# Side-chain swaps in a minibinder against a Streptomyces DUF2283 protein

The target is a DUF2283 domain-containing protein from Streptomyces.

Target sequence: MTSRVDCHIRYDPEVDVALLSFVKSSSSSGGPALEFDDETGLAGLVRLDTKGEFDHLELLGAKRAVPQFMPKLRTPPSGVRDYCRGVVEVWMTASEEQGTVRFDLVDTTTGGGEYEVSVRAESSSSTVATLMYEEDSGALRSLTLFPSGNLLRNFIGITSD

Starting binder: PSKYERFMIGYSPVKLARMEELLERAKRGELTLEEIEEVIDQLHEIIPRVREYPMLAEDVKKFEEILAEAERAYEEKKRREGL

Backbone model:
Amino acid sequence: MTSRVDCHIRYDPEVDVALLSFVKSSSSSGGPALEFDDETGLAGLVRLDTKGEFDHLELLGAKRAVPQFMPKLRTPPSGVRDYCRGVVEVWMTASEEQGTVRFDLVDTTTGGGEYEVSVRAESSSSTVATLMYEEDSGALRSLTLFPSGNLLRNFIGITSD
Amino acid sequence: PSKYERFMIGYSPVKLARMEELLERAKRGELTLEEIEEVIDQLHEIIPRVREYPMLAEDVKKFEEILAEAERAYEEKKRREGL
Repeated sequence: MTSRVDCHIRYDPEVDVALLSFVKSSSSSGGPALEFDDETGLAGLVRLDTKGEFDHLELLGAKRAVPQFMPKLRTPPSGVRDYCRGVVEVWMTASEEQGTVRFDLVDTTTGGGEYEVSVRAESSSSTVATLMYEEDSGALRSLTLFPSGNLLRNFIGITSD
Repeated sequence: PSKYERFMIGYSPVKLARMEELLERAKRGELTLEEIEEVIDQLHEIIPRVREYPMLAEDVKKFEEILAEAERAYEEKKRREGL
């Protein structure tokens, strides 16, 4: 199943960090942080909620990682807030058979190589997320999640606009 | 140290300087109640992130002091405005 969904982005220009979320969550962001650091270009963390489900992705070097989102950001109306916000539609492919949800952040295919980063839960060594990025540019192409059945149903039931 | 740990070591002083600046503006009466609430909300986001890194424990104390002062500034402004 493939559909368009909203990617909510918060961008902090002082430190070049973006927070990406794909489902509006009412839960607190009090769960574990799973850091990743790929020496070839991609670094950040996956934050889980208190139930162990994906909450958001944090990307270091966001101008390089998600350059296509930068023009879509809105400057906040107040000088007190030091982050920008945006909403960008992305393609989501859900597979009930595989228990996966993939978000494709770019539309274009490059001739360059791709590189995979797997983010694992410390307690179980289970893969929580897989990131595919362009080896040469360091841009993030896709994020794959392995949600529970409840979260998977939320993704299937959610469409942008 | 990991790349994320190096990032956090640089992140913390940047946010401290920003929050100290905003607190001083609040104490001078230059911020609205809504803007002071935004400062408090930002501190509630920052503190848990920094607290996860033990090498930044002194910075956490500084953020907590700023938060307490921002809360006092909020209550003082609220009182002056009859709310």

All structures and binding outcomes here are computed predictions, not measurements.

## The target's strands and their charged rim

How does Y4V + F7V + E52Q, in the binder's first two helices, compare with the starting design, our first reference?

Prediction: The variant ranks lower. Binder Tyr4 rests against target Glu35, Gly44, Leu45, Glu58 and Leu60 and hydrogen-bonds to Glu58; valine loses Leu45 and Glu58. Binder Phe7 covers target Val15, Val17 and Leu60, while valine reaches only Leu60. Binder Glu52's salt bridge to target Arg47 becomes a hydrogen bond. Any of these losses could contribute.

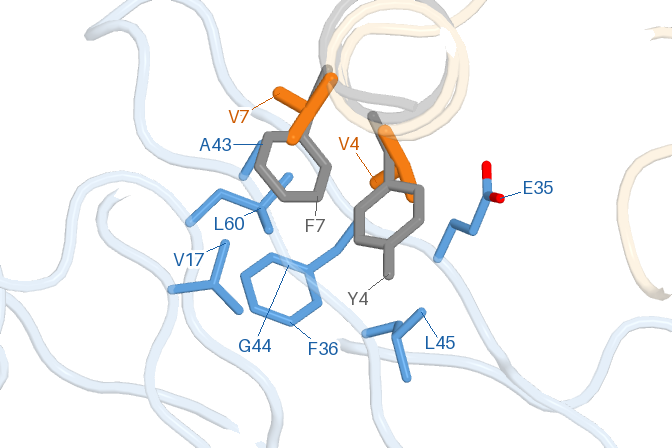
Y4V + F7V near target Val17, Glu35, Leu45 and Leu60, with old side chains gray, new ones orange and target residues blue. Throughout, dashed lines are the polar contacts of just the one model drawn; the text follows the consensus of the predictions, so the two can differ.

What follows from R18V + E45L + Y53F, in helix 1, helix 2 and the loop after it?

Prediction: This is expected to be a much weaker binder, with no reliable placement on the target. The swaps remove the groups that link binder Arg18 to the target's Gly79 backbone, binder Glu45 to target Arg10, and binder Tyr53 to target Glu35. Their separate costs are unknown.

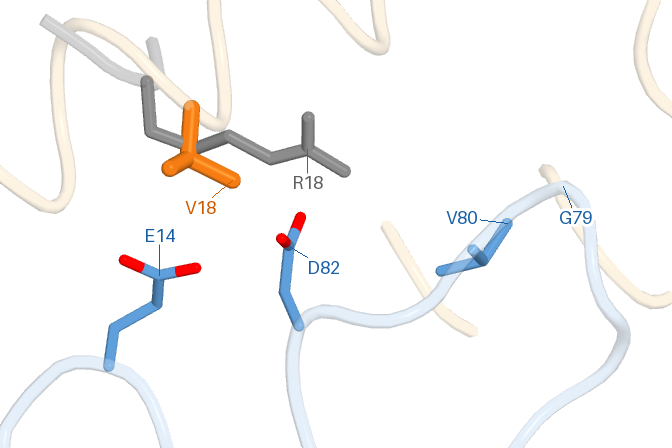
R18V with target Glu14, Gly79, Val80 and Asp82.

What if E52Q is paired with K62E in helix 3?

Prediction: The pair ranks far lower, and its position on the target is uncertain. Glutamine lacks the charge that binder Glu52 offers target Arg47. Binder Lys62 has no regular target contact, so the contacts alone do not explain so large a drop.

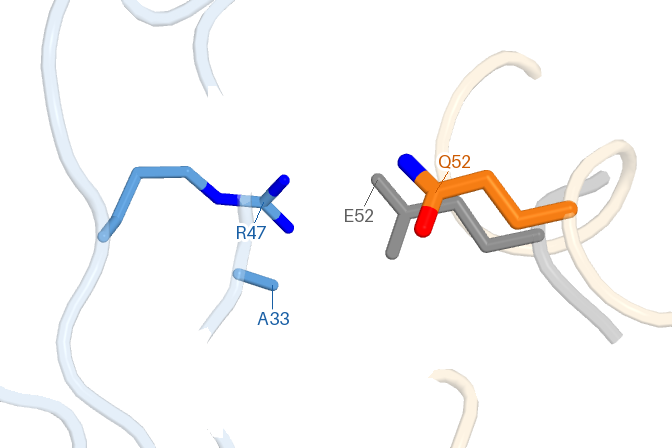
E52Q, overlaid on the reference pose, with target Ala33 and Arg47.

How does F7K + V39Y, one swap in each of the first two helices, fare?

Prediction: It is expected to hurt. Like valine, binder Lys7 keeps only target Leu60, suggesting that an aromatic ring covers this hydrophobic patch better. Binder residue 39 just grazes target Val80 either way. New contacts from binder Arg18 and Gln42 around target Arg81 and Asp82 do not make up the difference.

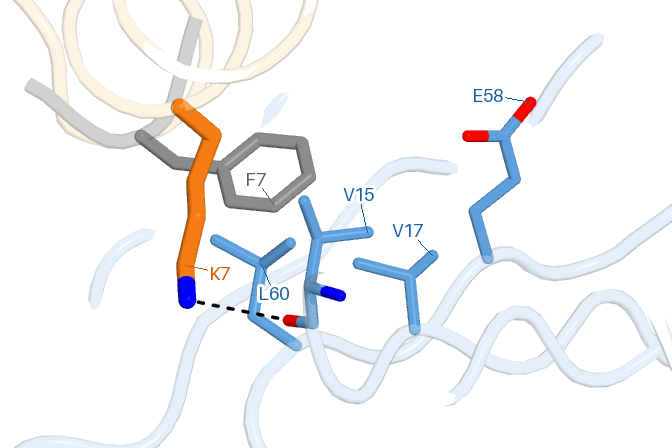
F7K with target Val15, Val17, Glu58 and Leu60.

## Helix 1 and the target's loops

What does K15D do on its own in helix 1?

Prediction: The variant is expected to be a much weaker binder and has no dependable bound arrangement. Binder Lys15 forms salt bridges with target Asp12 and Asp82. Aspartate puts a negative charge among these acids, probably turning attraction into repulsion.

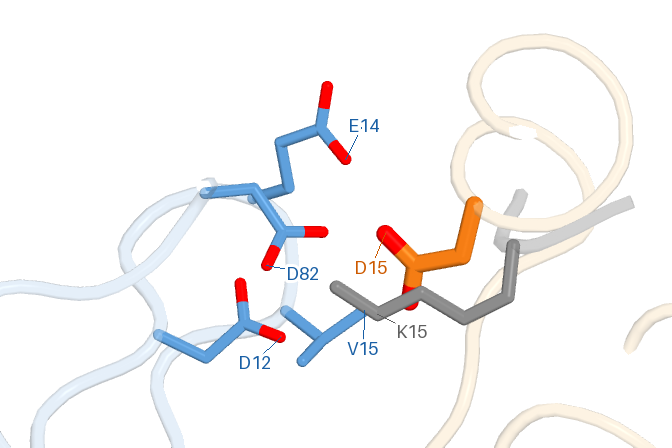
K15D, overlaid on the reference pose, with target Asp12, Glu14 and Asp82.

Where does S2N + F7M + K15N, in helix 1 and the loop before it, rank?

Prediction: It ranks far lower, and cannot be placed with confidence. Binder Ser2 only brushes target Glu35, but the other swaps remove Phe7's ring and Lys15's charge. Neutral asparagine cannot form lysine's salt bridges, which may account for part of the drop.

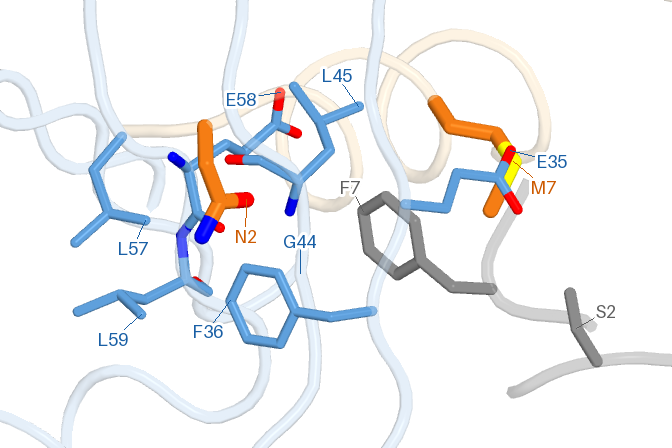
F7M and S2N, overlaid on the reference pose, with target Glu35, Leu45 and Glu58.

What happens when two binder tyrosines are replaced in Y11I + Y53N?

Prediction: The swaps are expected to hurt badly, leaving the docking unresolved. In the reference, Tyr11 in helix 1 lies against target Val15, and Tyr53 hydrogen-bonds to target Glu35. Shorter side chains may fall short of either partner.

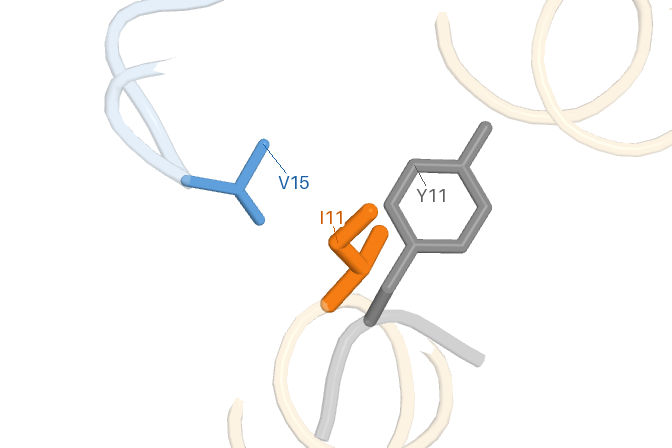
Y11I with target Val15.

How does K15F + L22F + R49G, across helices 1 and 2, compare?

Prediction: It ranks far below the reference, with no trustworthy pose. The binder gives up Lys15's charge and the Arg49 side chain that pairs with target Glu58. Binder Leu22, which touches target Val80, also becomes bulkier. Glycine may loosen helix 2 as well.

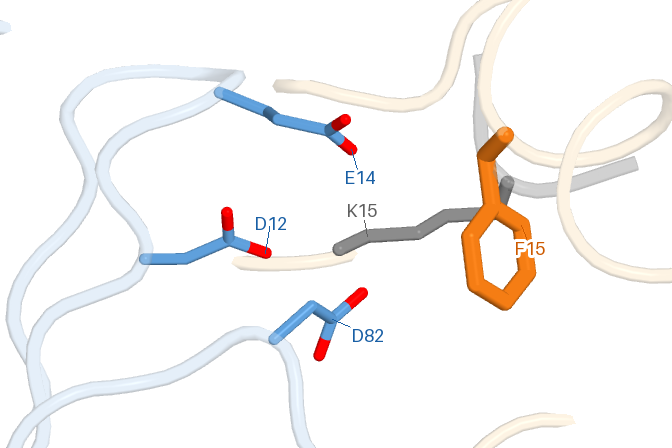
K15F, overlaid on the reference pose, with target Asp12, Glu14 and Asp82.

What is the effect of R18E + Y53T?

Prediction: A much weaker binder is expected, and no clear binding position emerges. Glutamate cannot donate binder Arg18's hydrogen bond to the target's Gly79 backbone, and brings negative charge near target Glu14 and Asp82. Threonine may be too short to replace binder Tyr53 at target Glu35.

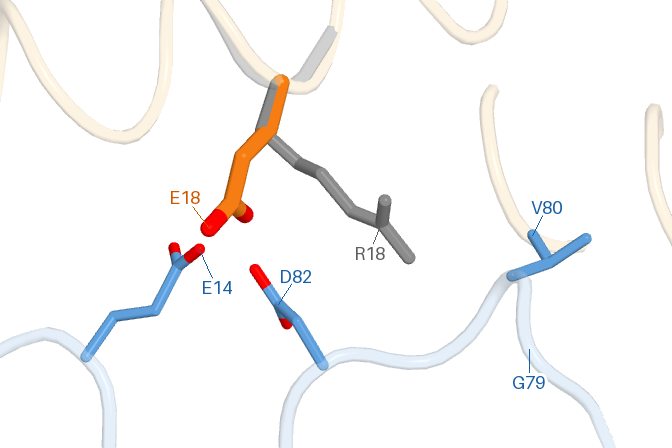
R18E, overlaid on the reference pose, with target Glu14, Gly79 and Asp82.

How does K3R + P13Q, both in helix 1, fare?

Prediction: The pair is expected to help and becomes the reference. Binder Arg3 keeps lysine's packing against target Asp37 and Ala43 and adds a salt bridge to Asp37. Binder residue 13 makes no lasting target contact either way, though removing proline may steady the helix. Either swap could be responsible.

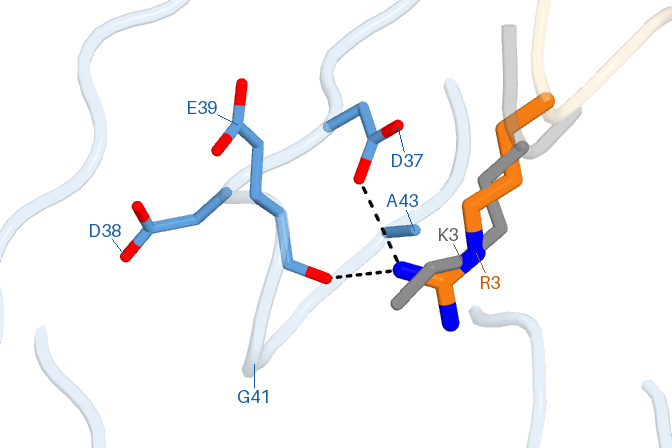
K3R with target Asp37, Glu39, Gly41 and Ala43.

## Around target Val80 and Arg81

What does Q42M in helix 2 do?

Prediction: This variant is expected to be a stronger binder and is carried forward. Binder Gln42 hydrogen-bonds to the backbone of target Val80, whereas methionine lies along Val80, Arg81 and Asp82. Binder Arg18 gains packing on target Asp82, while binder Glu38 loses it on Val80. Broad contact from a flexible, nonpolar side chain seems to suit this loop better than a single hydrogen bond.

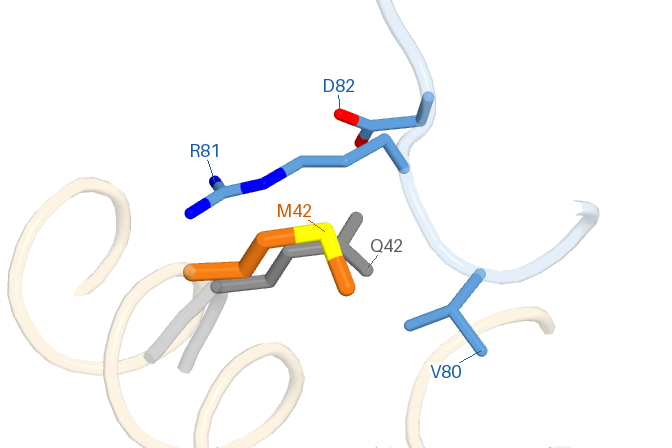
Q42M with target Val80, Arg81 and Asp82.

What about two tyrosines in helix 1, K15Y + R18Y?

Prediction: The variant ranks far lower. In the current reference, binder Lys15 pairs with target Asp12, Glu14 and Asp82, and binder Arg18 pairs with Glu14 and packs against Asp82. Tyr15 offers only a hydrogen bond to Asp12, and Tyr18 one to the target's Val80 backbone. Binder Val14 also loses touch with target Glu14. Neutral rings appear to be poor substitutes for positive charge here.

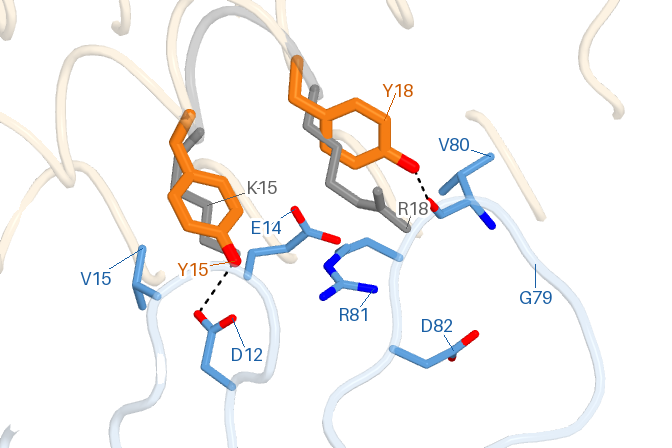
K15Y + R18Y with target Asp12, Glu14, Val80 and Asp82.

## Helix 2 and its neighbors

How does the charge reversal E52R affect the design?

Prediction: It is expected to hurt. Binder residue 52 trades its salt bridge with target Arg47 for one with target Glu35, and binder Ser2 loses its hydrogen bond to that glutamate. The original pairing seems more valuable, perhaps because arginine now sits near a like charge.

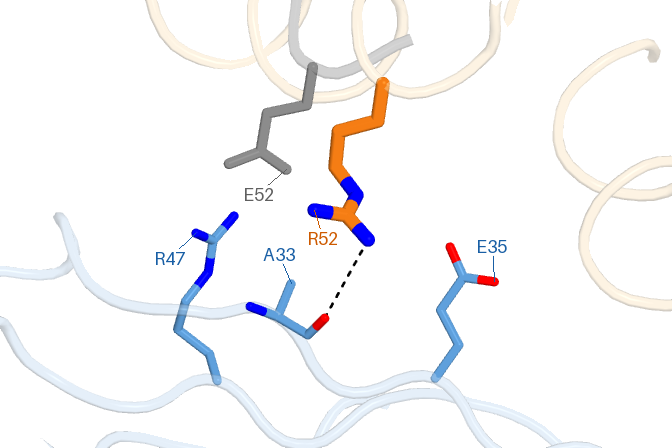
E52R with target Ala33, Glu35 and Arg47.

What does D41Q in helix 2 change?

Prediction: It ranks about level with the reference, which stays in place. Binder Asp41 hardly contacts target Arg81, while glutamine reaches it with a hydrogen bond. An added bond need not improve a design.

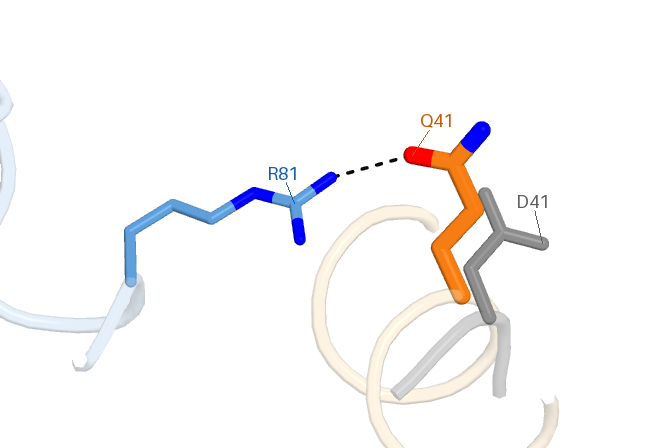
D41Q with target Arg81.

Where does E45D + R49Y + Y53F land?

Prediction: It is expected to be a much weaker binder. Binder Asp45 keeps the salt bridge to target Arg10. Binder Tyr49 packs against and hydrogen-bonds to target Glu58, but lacks arginine's charge. Without a hydroxyl, binder Phe53 merely grazes target Glu35. These last two losses are plausible causes, though neither is tested alone.

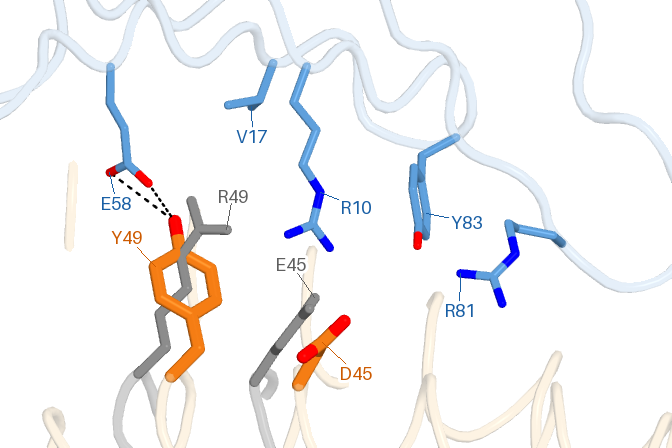
E45D and R49Y with target Arg10, Val17, Glu58 and Arg81.

How does K15F + D41S + E52D compare?

Prediction: The combination ranks far lower. Binder Asp52 still pairs with target Arg47, and Ser41 gives up only a faint contact with target Arg81. Binder Phe15 loses all of lysine's salt bridges and scarcely touches target Asp82, making it the likeliest cause.

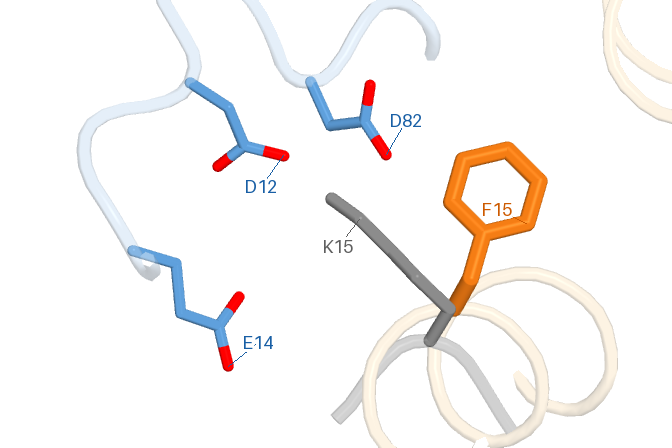
K15F with target Asp12, Glu14 and Asp82.

## Beside target Val15 and Val80

What comes of G10Y + R25M in helix 1, together with R72K in helix 3?

Prediction: The variant ranks higher and becomes the reference. Binder Gly10 has no steady contact, whereas tyrosine settles against target Val15. Binder residues 25 and 72 stay off the interface, and Arg18 loses its packing on target Asp82. The added hydrophobic cover is a plausible reason, but the three swaps are not separated.

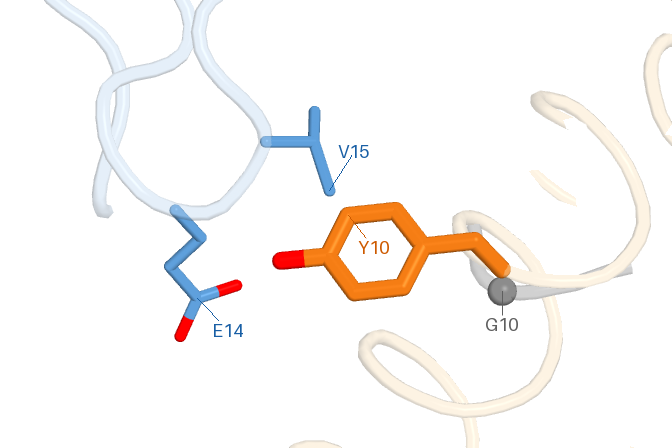
G10Y with target Glu14 and Val15.

What does M42N + E52Q do in helix 2?

Prediction: It is expected to hurt greatly. Binder Met42's packing on target Val80 and Arg81 gives way to a backbone hydrogen bond with Val80, like the one glutamine makes. Binder Gln52 reduces the salt bridge with target Arg47 to a hydrogen bond, and binder Arg3 loses its bond to the target's Glu39 backbone. Both swaps may contribute.

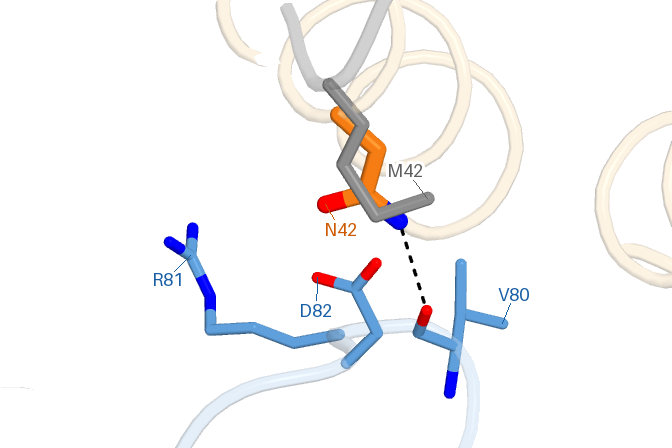
M42N with target Val80, Arg81 and Asp82.

## What the target wants from a binder

The best design carries K3R + G10Y + P13Q + R25M + Q42M + R72K. It ranks far above the start, and its interface is predicted with confidence.

Final binder: PSRYERFMIYYSQVKLARMEELLEMAKRGELTLEEIEEVIDMLHEIIPRVREYPMLAEDVKKFEEILAEAEKAYEEKKRREGL

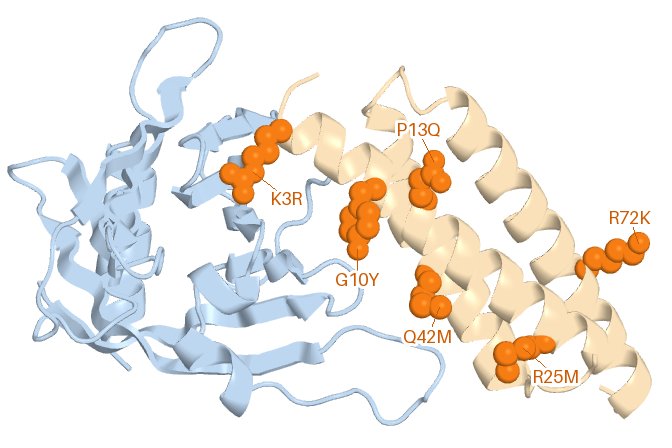
The final complex, with the target pale blue, the binder pale orange and side chains that differ from the start as orange spheres.

The predictions favor aromatic cover over the target's hydrophobic patch: binder Tyr4 on Leu45 and Leu60, Phe7 on Val15, Val17 and Leu60, and Tyr10 and Tyr11 on Val15. At target Val80, they favor methionine over an amide at binder position 42, with Leu22 also packing there.

Around these patches, they favor complementary charges. Binder Lys15 meets target Asp12, Glu14 and Asp82, and every variant replacing it ranks far lower. Binder Arg3 pairs with target Asp37, Glu45 with target Arg10 and Arg81, Arg49 with target Glu58, and Glu52 with target Arg47. Binder Tyr53's hydrogen bond to target Glu35 also looks worth keeping, as does Arg18, although both are changed only alongside other swaps.

The predictions argue against losing the rings at binder positions 4 and 7, reversing the charge at 15 or 52, and trading salt bridges for neutral hydrogen bonds. Single swaps give direct support for Lys15, Met42 and Glu52; the other preferences are inferred from contacts and combined swaps.